Substitutions in a minibinder against carbamate kinase

The binder covers a surface of carbamate kinase made of two largely hydrophobic beta strands, the helices around them and a few short loops. Valine, isoleucine and leucine make up much of this surface, with lysines near the start of each strand. The binder is a 74-residue minibinder with three strands and two helices. Every structure and binding outcome here comes from computational prediction, and none has been measured in an experiment.

Target sequence, which may be only part of the enzyme: MAKIVVALGGNALGNTPEEQREIVKKTAKGLVDIVAKGHKLVICHGNGPQVGMINLGFSLASKIDKTISQIPFPECVSMSQGYIAYHLQQALQ

Starting binder sequence: SRYGVSFFRLRDNVVILTQSHPRSEEERIEAAAAAFPEVFDEDPDDVGVVRIDGDADELRARVDALLERERRRQ

The predicted pose of the binder on its target:
Amino acid sequence: MAKIVVALGGNALGNTPEEQREIVKKTAKGLVDIVAKGHKLVICHGNGPQVGMINLGFSLASKIDKTISQIPFPECVSMSQGYIAYHLQQALQ
Amino acid sequence: SRYGVSFFRLRDNVVILTQSHPRSEEERIEAAAAAFPEVFDEDPDDVGVVRIDGDADELRARVDALLERERRRQ
């Protein structure tokens, strides 16, 4: 039994939710053997591009439609963390 | 900047750790060991680290090489 930390770069995650759904499926295939063999696995990843995209999107939208609020960075971090984890969970089952 | 670290446990043996700041491999291992002592309750220097910025074939090859190296240590 091994203890493994896998650090995923941006190309292993994708930048948009649509890209990420497809890329993470392929990334998860590389991790399935680790999981199936019962090794201890920690998946580390960043979220800079995802946070930036969410923050920019709401910033632009709030300038166009005053019923849309600007979303602060901590909330954008939480949003990205949530959907990145969801994609990995679905791909790893 | 003020990005946080969060984690999500998928299985008994699988954890996801999101890090919003760039960190060295050493810092990632330290953060993982601090967050999950039950996973790293042994020597954290025995932890294999795989950095992937490529596609699934690159990940598969690096994982296979790491696992082969660990088998030789046993």

Each candidate is made from the parent sequence, meaning the best design so far, and compared with it. Substitutions are always in the binder. The starting design has no reliably predicted position on the target.

Candidate 1, I16→D + D53→P, is predicted to bind more weakly. It replaces a hydrophobic side chain in the second strand with a charge and puts proline in a loop. Neither it nor the parent settles convincingly on the target, so contacts cannot explain the loss or assign it to one substitution.

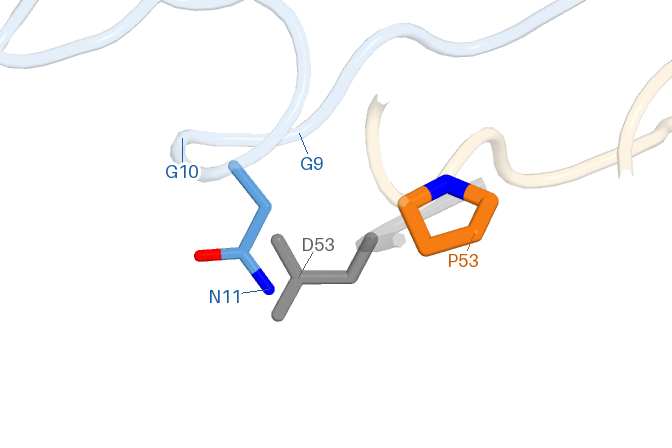
Binder D53→P near target G9, G10 and N11, with the old side chain in gray, the new one in orange and target residues in blue. In every panel, a dashed line is a polar contact in that particular model; the text goes by what most predictions agree on, which may be fewer bonds.

Candidate 2, T18→V + R28→Q, leaves computed binding about the same. In the second strand, the valine rests against target H45, N47 and Q81, while the glutamine in the first helix only grazes target A7 and C44. These contacts bring no clear advantage, and the starting design remains the parent.

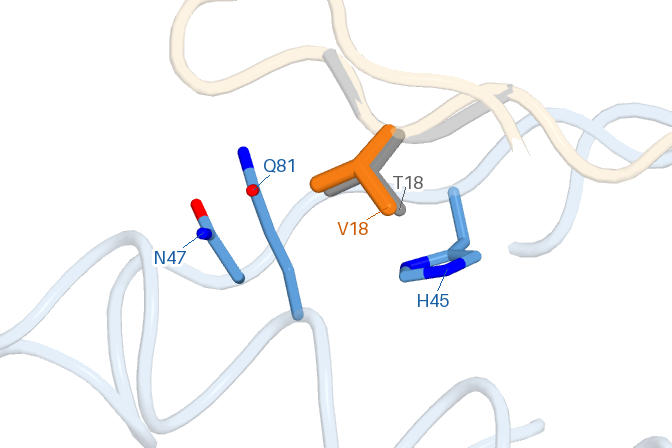
Binder T18→V with target H45, N47 and Q81.

Candidate 3, R60→I, makes no appreciable difference to predicted binding. A long, positive side chain in the second helix becomes a branched hydrophobic one, but the binder's placement stays too uncertain for contacts to be read.

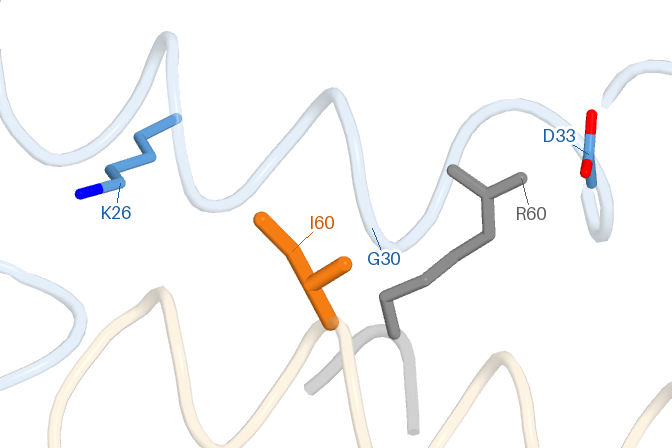
Binder R60→I with target K26, G30 and D33.

With candidate 4, S6→P + R28→D, computed binding stays level. The proline in the first strand lies against target Q81, and the aspartate brushes target V5 and A7, whose nonpolar side chains have little to offer a charge. Neither substitution is kept.

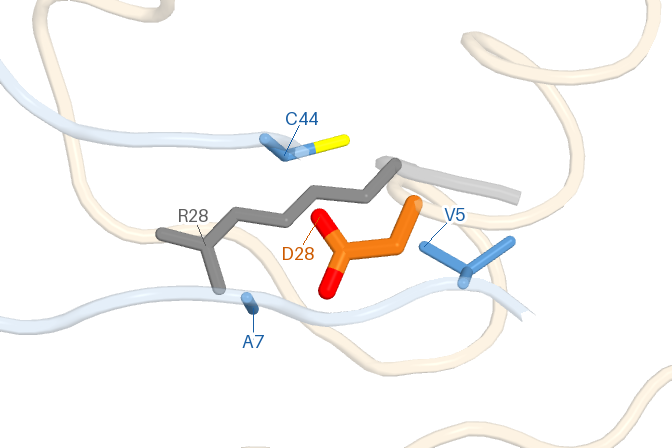
Binder R28→D with target V5, A7 and C44.

Candidate 5 carries G48→A, and computed binding goes up sharply. Where the parent had no dependable placement, binder A48 in the third strand now makes backbone hydrogen bonds with target K3 and V5, pairing strand with strand. Glycine has the same backbone groups, so the likely benefit is conformational: alanine is less flexible and may hold the strand in a shape ready to pair. This becomes the parent sequence.

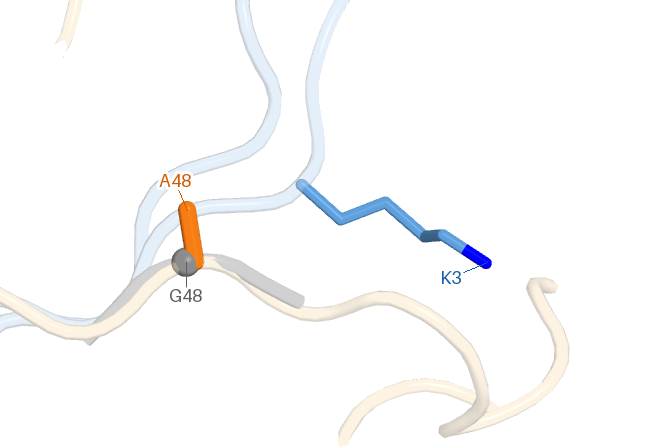
Binder G48→A beside target K3.

Candidate 6, H21→P, is predicted to bind about as well as the new parent. Neither residue at this loop position keeps a consistent contact with the target. Elsewhere, binder R28 gains a hydrogen bond to the backbone of target H45 and binder S6 loses one to target Q81, among other shifts that appear to cancel.

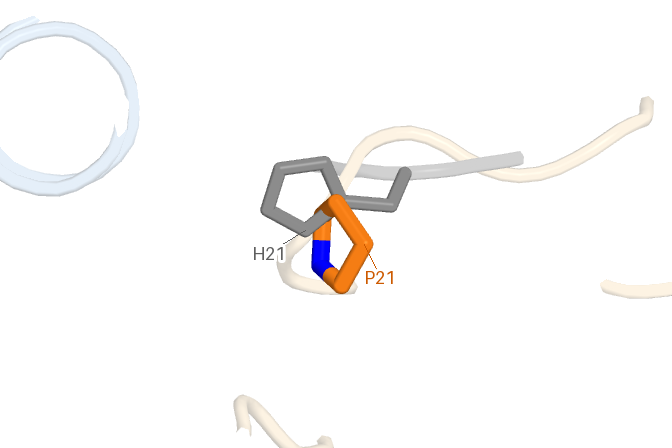
Binder H21→P, with the old binder overlaid on the new pose and no target residue near enough to draw.

In candidate 7, F40→I, computed binding goes down. The phenylalanine in the first helix lies against target K40 and L41, whereas isoleucine makes no lasting contact. Hydrophobicity alone seems insufficient here, probably because the shorter, branched side chain lacks the ring's reach. A new salt bridge from binder E38 to target K40 does not make up the difference.

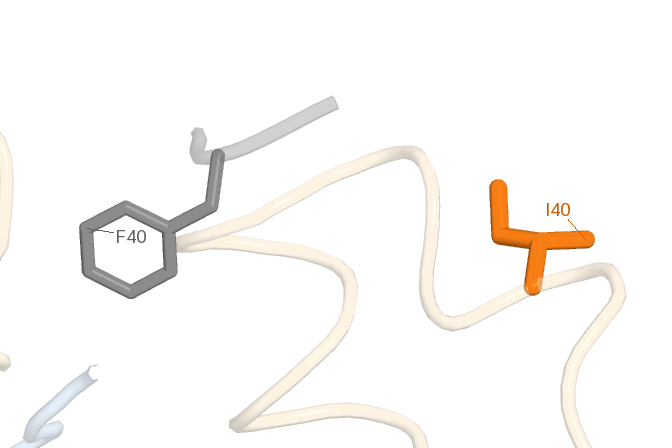
Binder F40→I, with the old binder overlaid on the new pose and no target residue within drawing range.

Candidate 8, I16→T + E25→V, is predicted to bind much more weakly. Binder I16 sits against A85 and L88 on a target helix; threonine gives up those contacts and hydrogen bonds to target H45 and the backbone of target I43. Position 25, in the binder's first helix, only skims target A7 before and after. Lost hydrophobic packing at 16 is the more plausible cause, although the two substitutions are not tested apart.

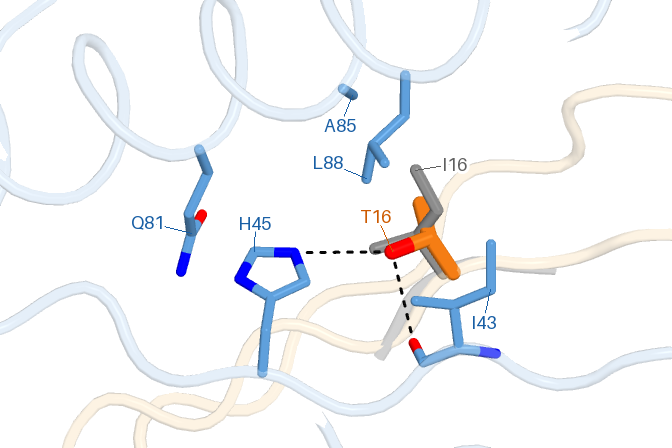
Binder I16→T with target I43, H45, Q81, A85 and L88.

Candidate 9, L66→N, has little effect on computed binding. The leucine in the second helix touches target I4, and asparagine lets that contact go. It may be dispensable, or offset by gains such as binder I29 meeting target V5. The parent still carries only G48→A.

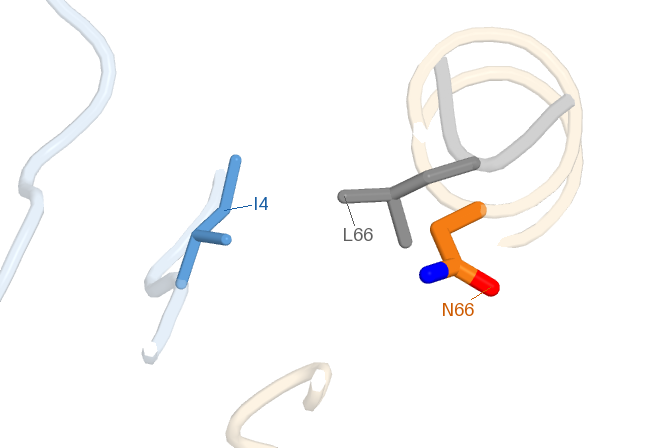
Binder L66→N near target I4.

For candidate 10, R60→V, predicted binding is essentially unchanged. Arginine lies against target G30 and forms a salt bridge with target D33, while valine makes packing contacts with target D33 and K37. The salt bridge thus appears replaceable, as ion pairs often are when water competes for them.

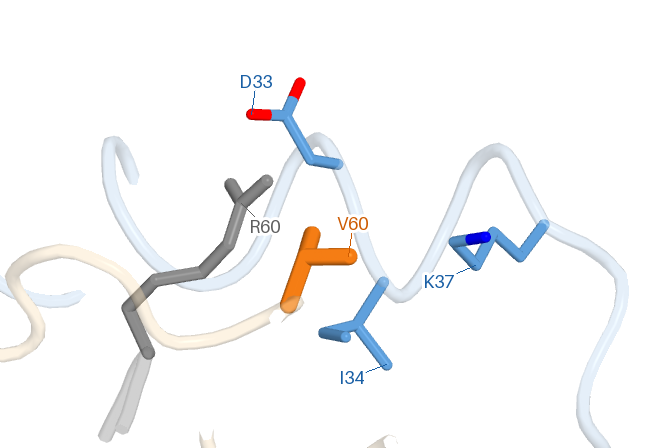
Binder R60→V with target D33, I34 and K37, the old binder overlaid on the new pose.

Candidate 11, L10→I, roughly matches the parent in computed binding. This first-strand side chain shifts from target L88 and Q89 to target Q89 and L92. Either isomer seems able to cover this stretch of helix, and the leucine stays.

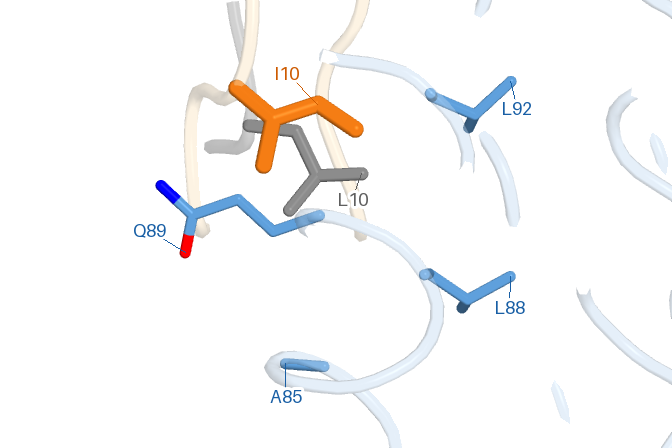
Binder L10→I with target A85, L88, Q89 and L92.

Candidate 12 carries F36→D, and computed binding goes down steeply. From the first helix, the phenylalanine spans both target strands, touching K3, I4 and V5 on one and K40 and V42 on the other. Aspartate holds none of these contacts, despite the lysines. The site probably needs a broad nonpolar surface to cover its valines and the hydrocarbon stems of those lysines.

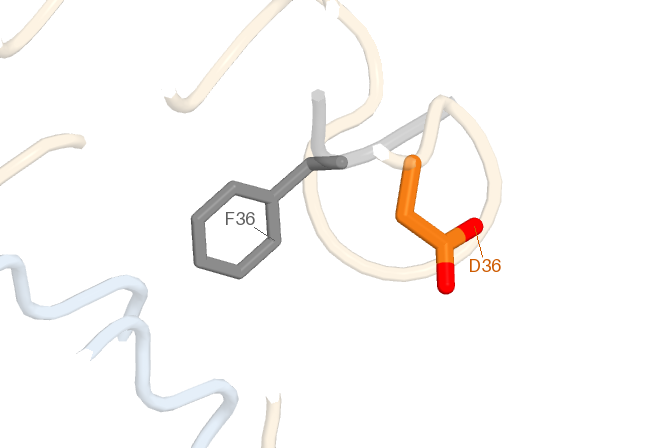
Binder F36→D, with the old binder overlaid on the new pose and no target residue close enough to show.

Candidate 13, H21→P + F40→Y, is predicted to bind more tightly. Tyrosine preserves the ring's contacts with target K40 and L41, extends to target V42 and adds a hydrogen bond to the backbone of target L41. The proline has no consistent contact here and changed little alone in candidate 6, so tyrosine is the likelier source of the gain. Together with the isoleucine result, this suggests that position 40 benefits from a ring, and further from a hydroxyl on it. Both substitutions join G48→A in the parent sequence.

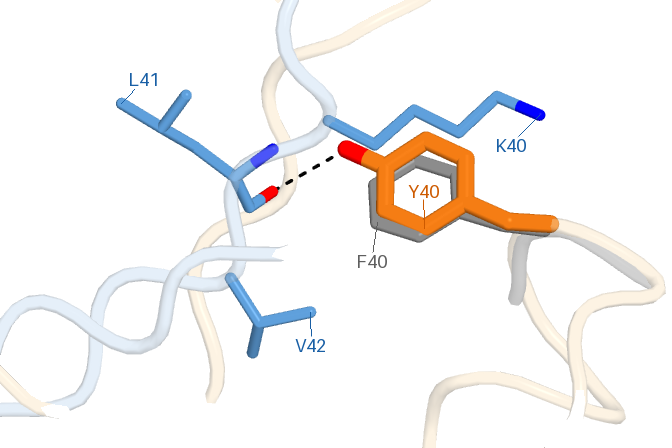
Binder F40→Y with target K40, L41 and V42.

With candidate 14, R51→F, computed binding falls. The arginine in the third strand scarcely reaches target A7, while phenylalanine settles against target A7 and G9. However, binder R28 loses its packing against target C44, H45 and G46. The local gain may come at the cost of a more useful patch elsewhere.

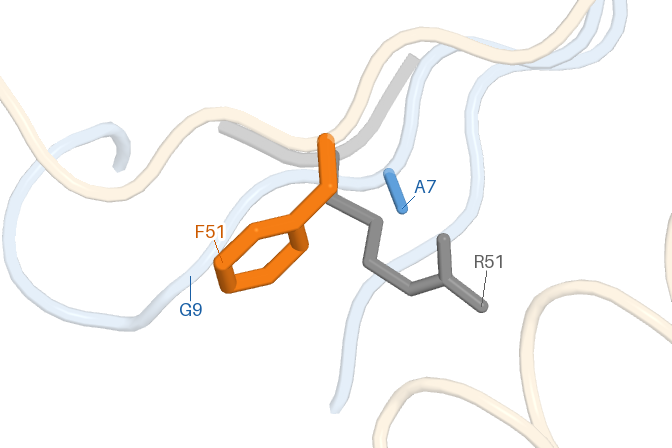
Binder R51→F with target A7 and G9.

Candidate 15, D46→E, is predicted to bind more weakly. The loop side chain grows by a methylene and keeps both its charge and its glancing contact with target K3. Binder T18 loses a hydrogen bond to target Q81, but nothing at the substituted position explains the decline.

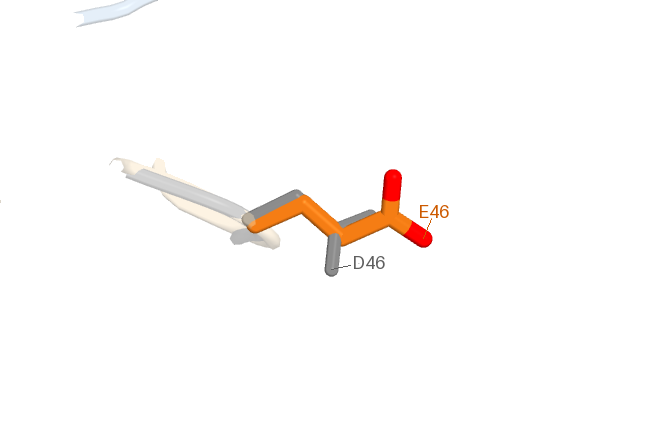
Binder D46→E, with no target residue near enough to draw.

Candidate 16, T18→Y + A56→Q, leaves computed binding about where it was. Threonine packs against and hydrogen bonds to target H45 and Q81, whereas tyrosine retains only the packing with Q81. In the second helix, glutamine keeps alanine's contact with target K26 and adds a hydrogen bond to its backbone. The loss and gain may balance, and neither substitution is carried forward.

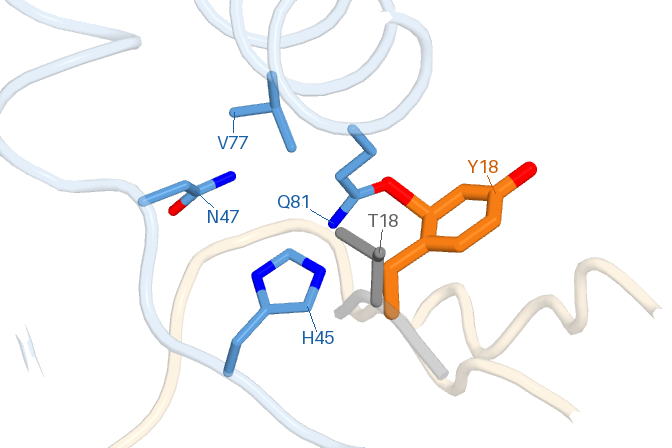
Binder T18→Y with target H45, N47, V77 and Q81.

In candidate 17, P22→K, predicted binding holds steady. The loop proline touches target F73, and lysine finds no regular partner. Neighboring contacts rearrange, with binder Q19 and P21 now reaching target N47, which may compensate. The parent is unchanged.

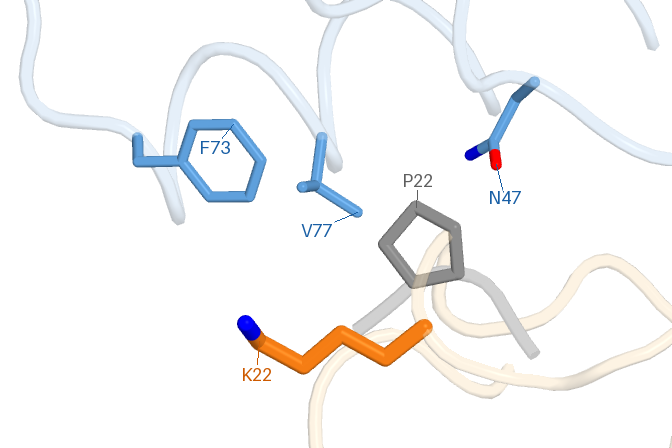
Binder P22→K with target N47, F73 and V77.

Candidate 18 carries D53→P, and computed binding goes up. The aspartate lies against target G9 and N11 and hydrogen bonds to the backbone of target G10 and N11. Proline merely grazes target N11, and binder I52 loses its backbone hydrogen bond with target G9, so the contacts do not account for the gain. Proline may stiffen the loop after the third strand, or spare the cost of partly burying a charge. The substitution also appeared in candidate 1, but alongside I16→D and in a binder with no settled position. This time it enters the parent sequence.

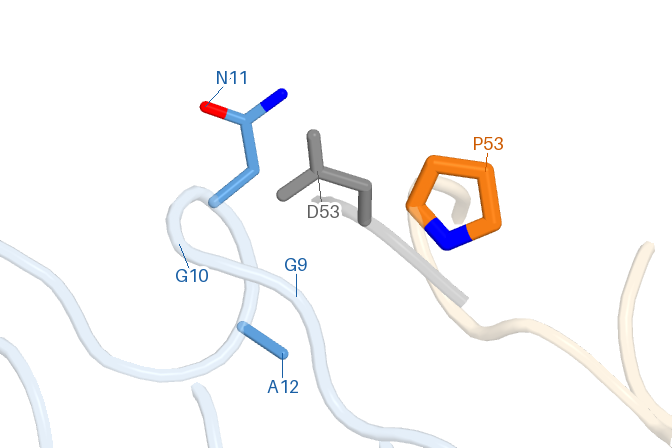
Binder D53→P with target G9, G10, N11 and A12.

Candidate 19, V14→I, lowers computed binding. The larger second-strand side chain keeps its contact with target V35 and also reaches target I43. Among other shifts, binder N13 loses its packing with target G38, and binder I52 with target V6. The extra carbon may disturb an already close fit, and valine is retained.

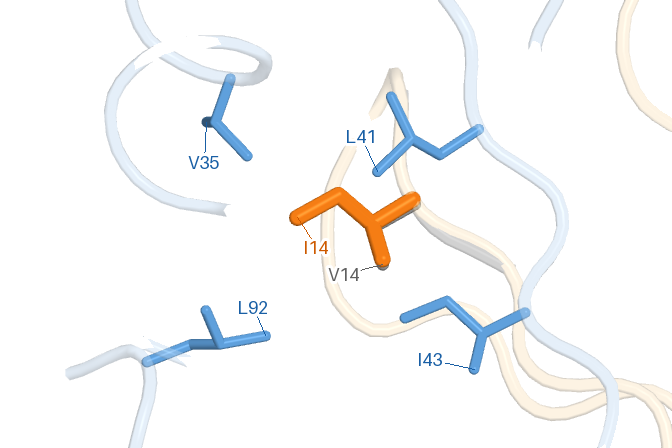
Binder V14→I with target V35, L41, I43 and L92.

The best design overall is candidate 18, which carries H21→P + F40→Y + G48→A + D53→P. It is predicted to bind far more tightly than the starting design, with a confidently modelled interface.

Final binder sequence: SRYGVSFFRLRDNVVILTQSPPRSEEERIEAAAAAFPEVYDEDPDDVAVVRIPGDADELRARVDALLERERRRQ

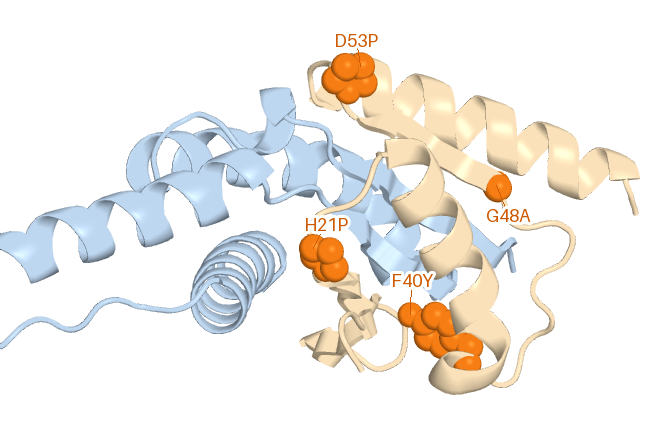
The whole final complex, with the target in pale blue, the binder in pale orange and the side chains that differ from the start as orange spheres.

The predictions favor a binder that pairs its backbone with both target strands. Binder A48, V50 and I52 run along target K3, V5 and A7, while binder N13, V15 and L17 pair with target L41 and I43. Alanine in place of glycine at binder position 48 gives the largest predicted gain, and proline is favored at 53 in the established complex, perhaps because both restrain the backbone.

Over the face of those strands, the predictions favor aromatic side chains from the binder's first helix: phenylalanine at 36 for broad nonpolar cover, and tyrosine at 40 for packing plus a hydrogen bond to the target backbone. Valine is preferred to isoleucine at binder position 14, and 16 probably needs a hydrophobic side chain against target A85 and L88, though it was changed only in paired substitutions. In the final model, binder L59, V63 and L67 add nonpolar contacts, and binder E42 and D43 form salt bridges with target K40 and K3 respectively, but none of these was varied.

Binder positions 10, 21, 22, 60 and 66 tolerate the substitutions tried. The predictions argue against removing the ring at 36 or 40, putting phenylalanine at 51, lengthening the side chain at 14 or 46 and, less certainly, making 16 polar.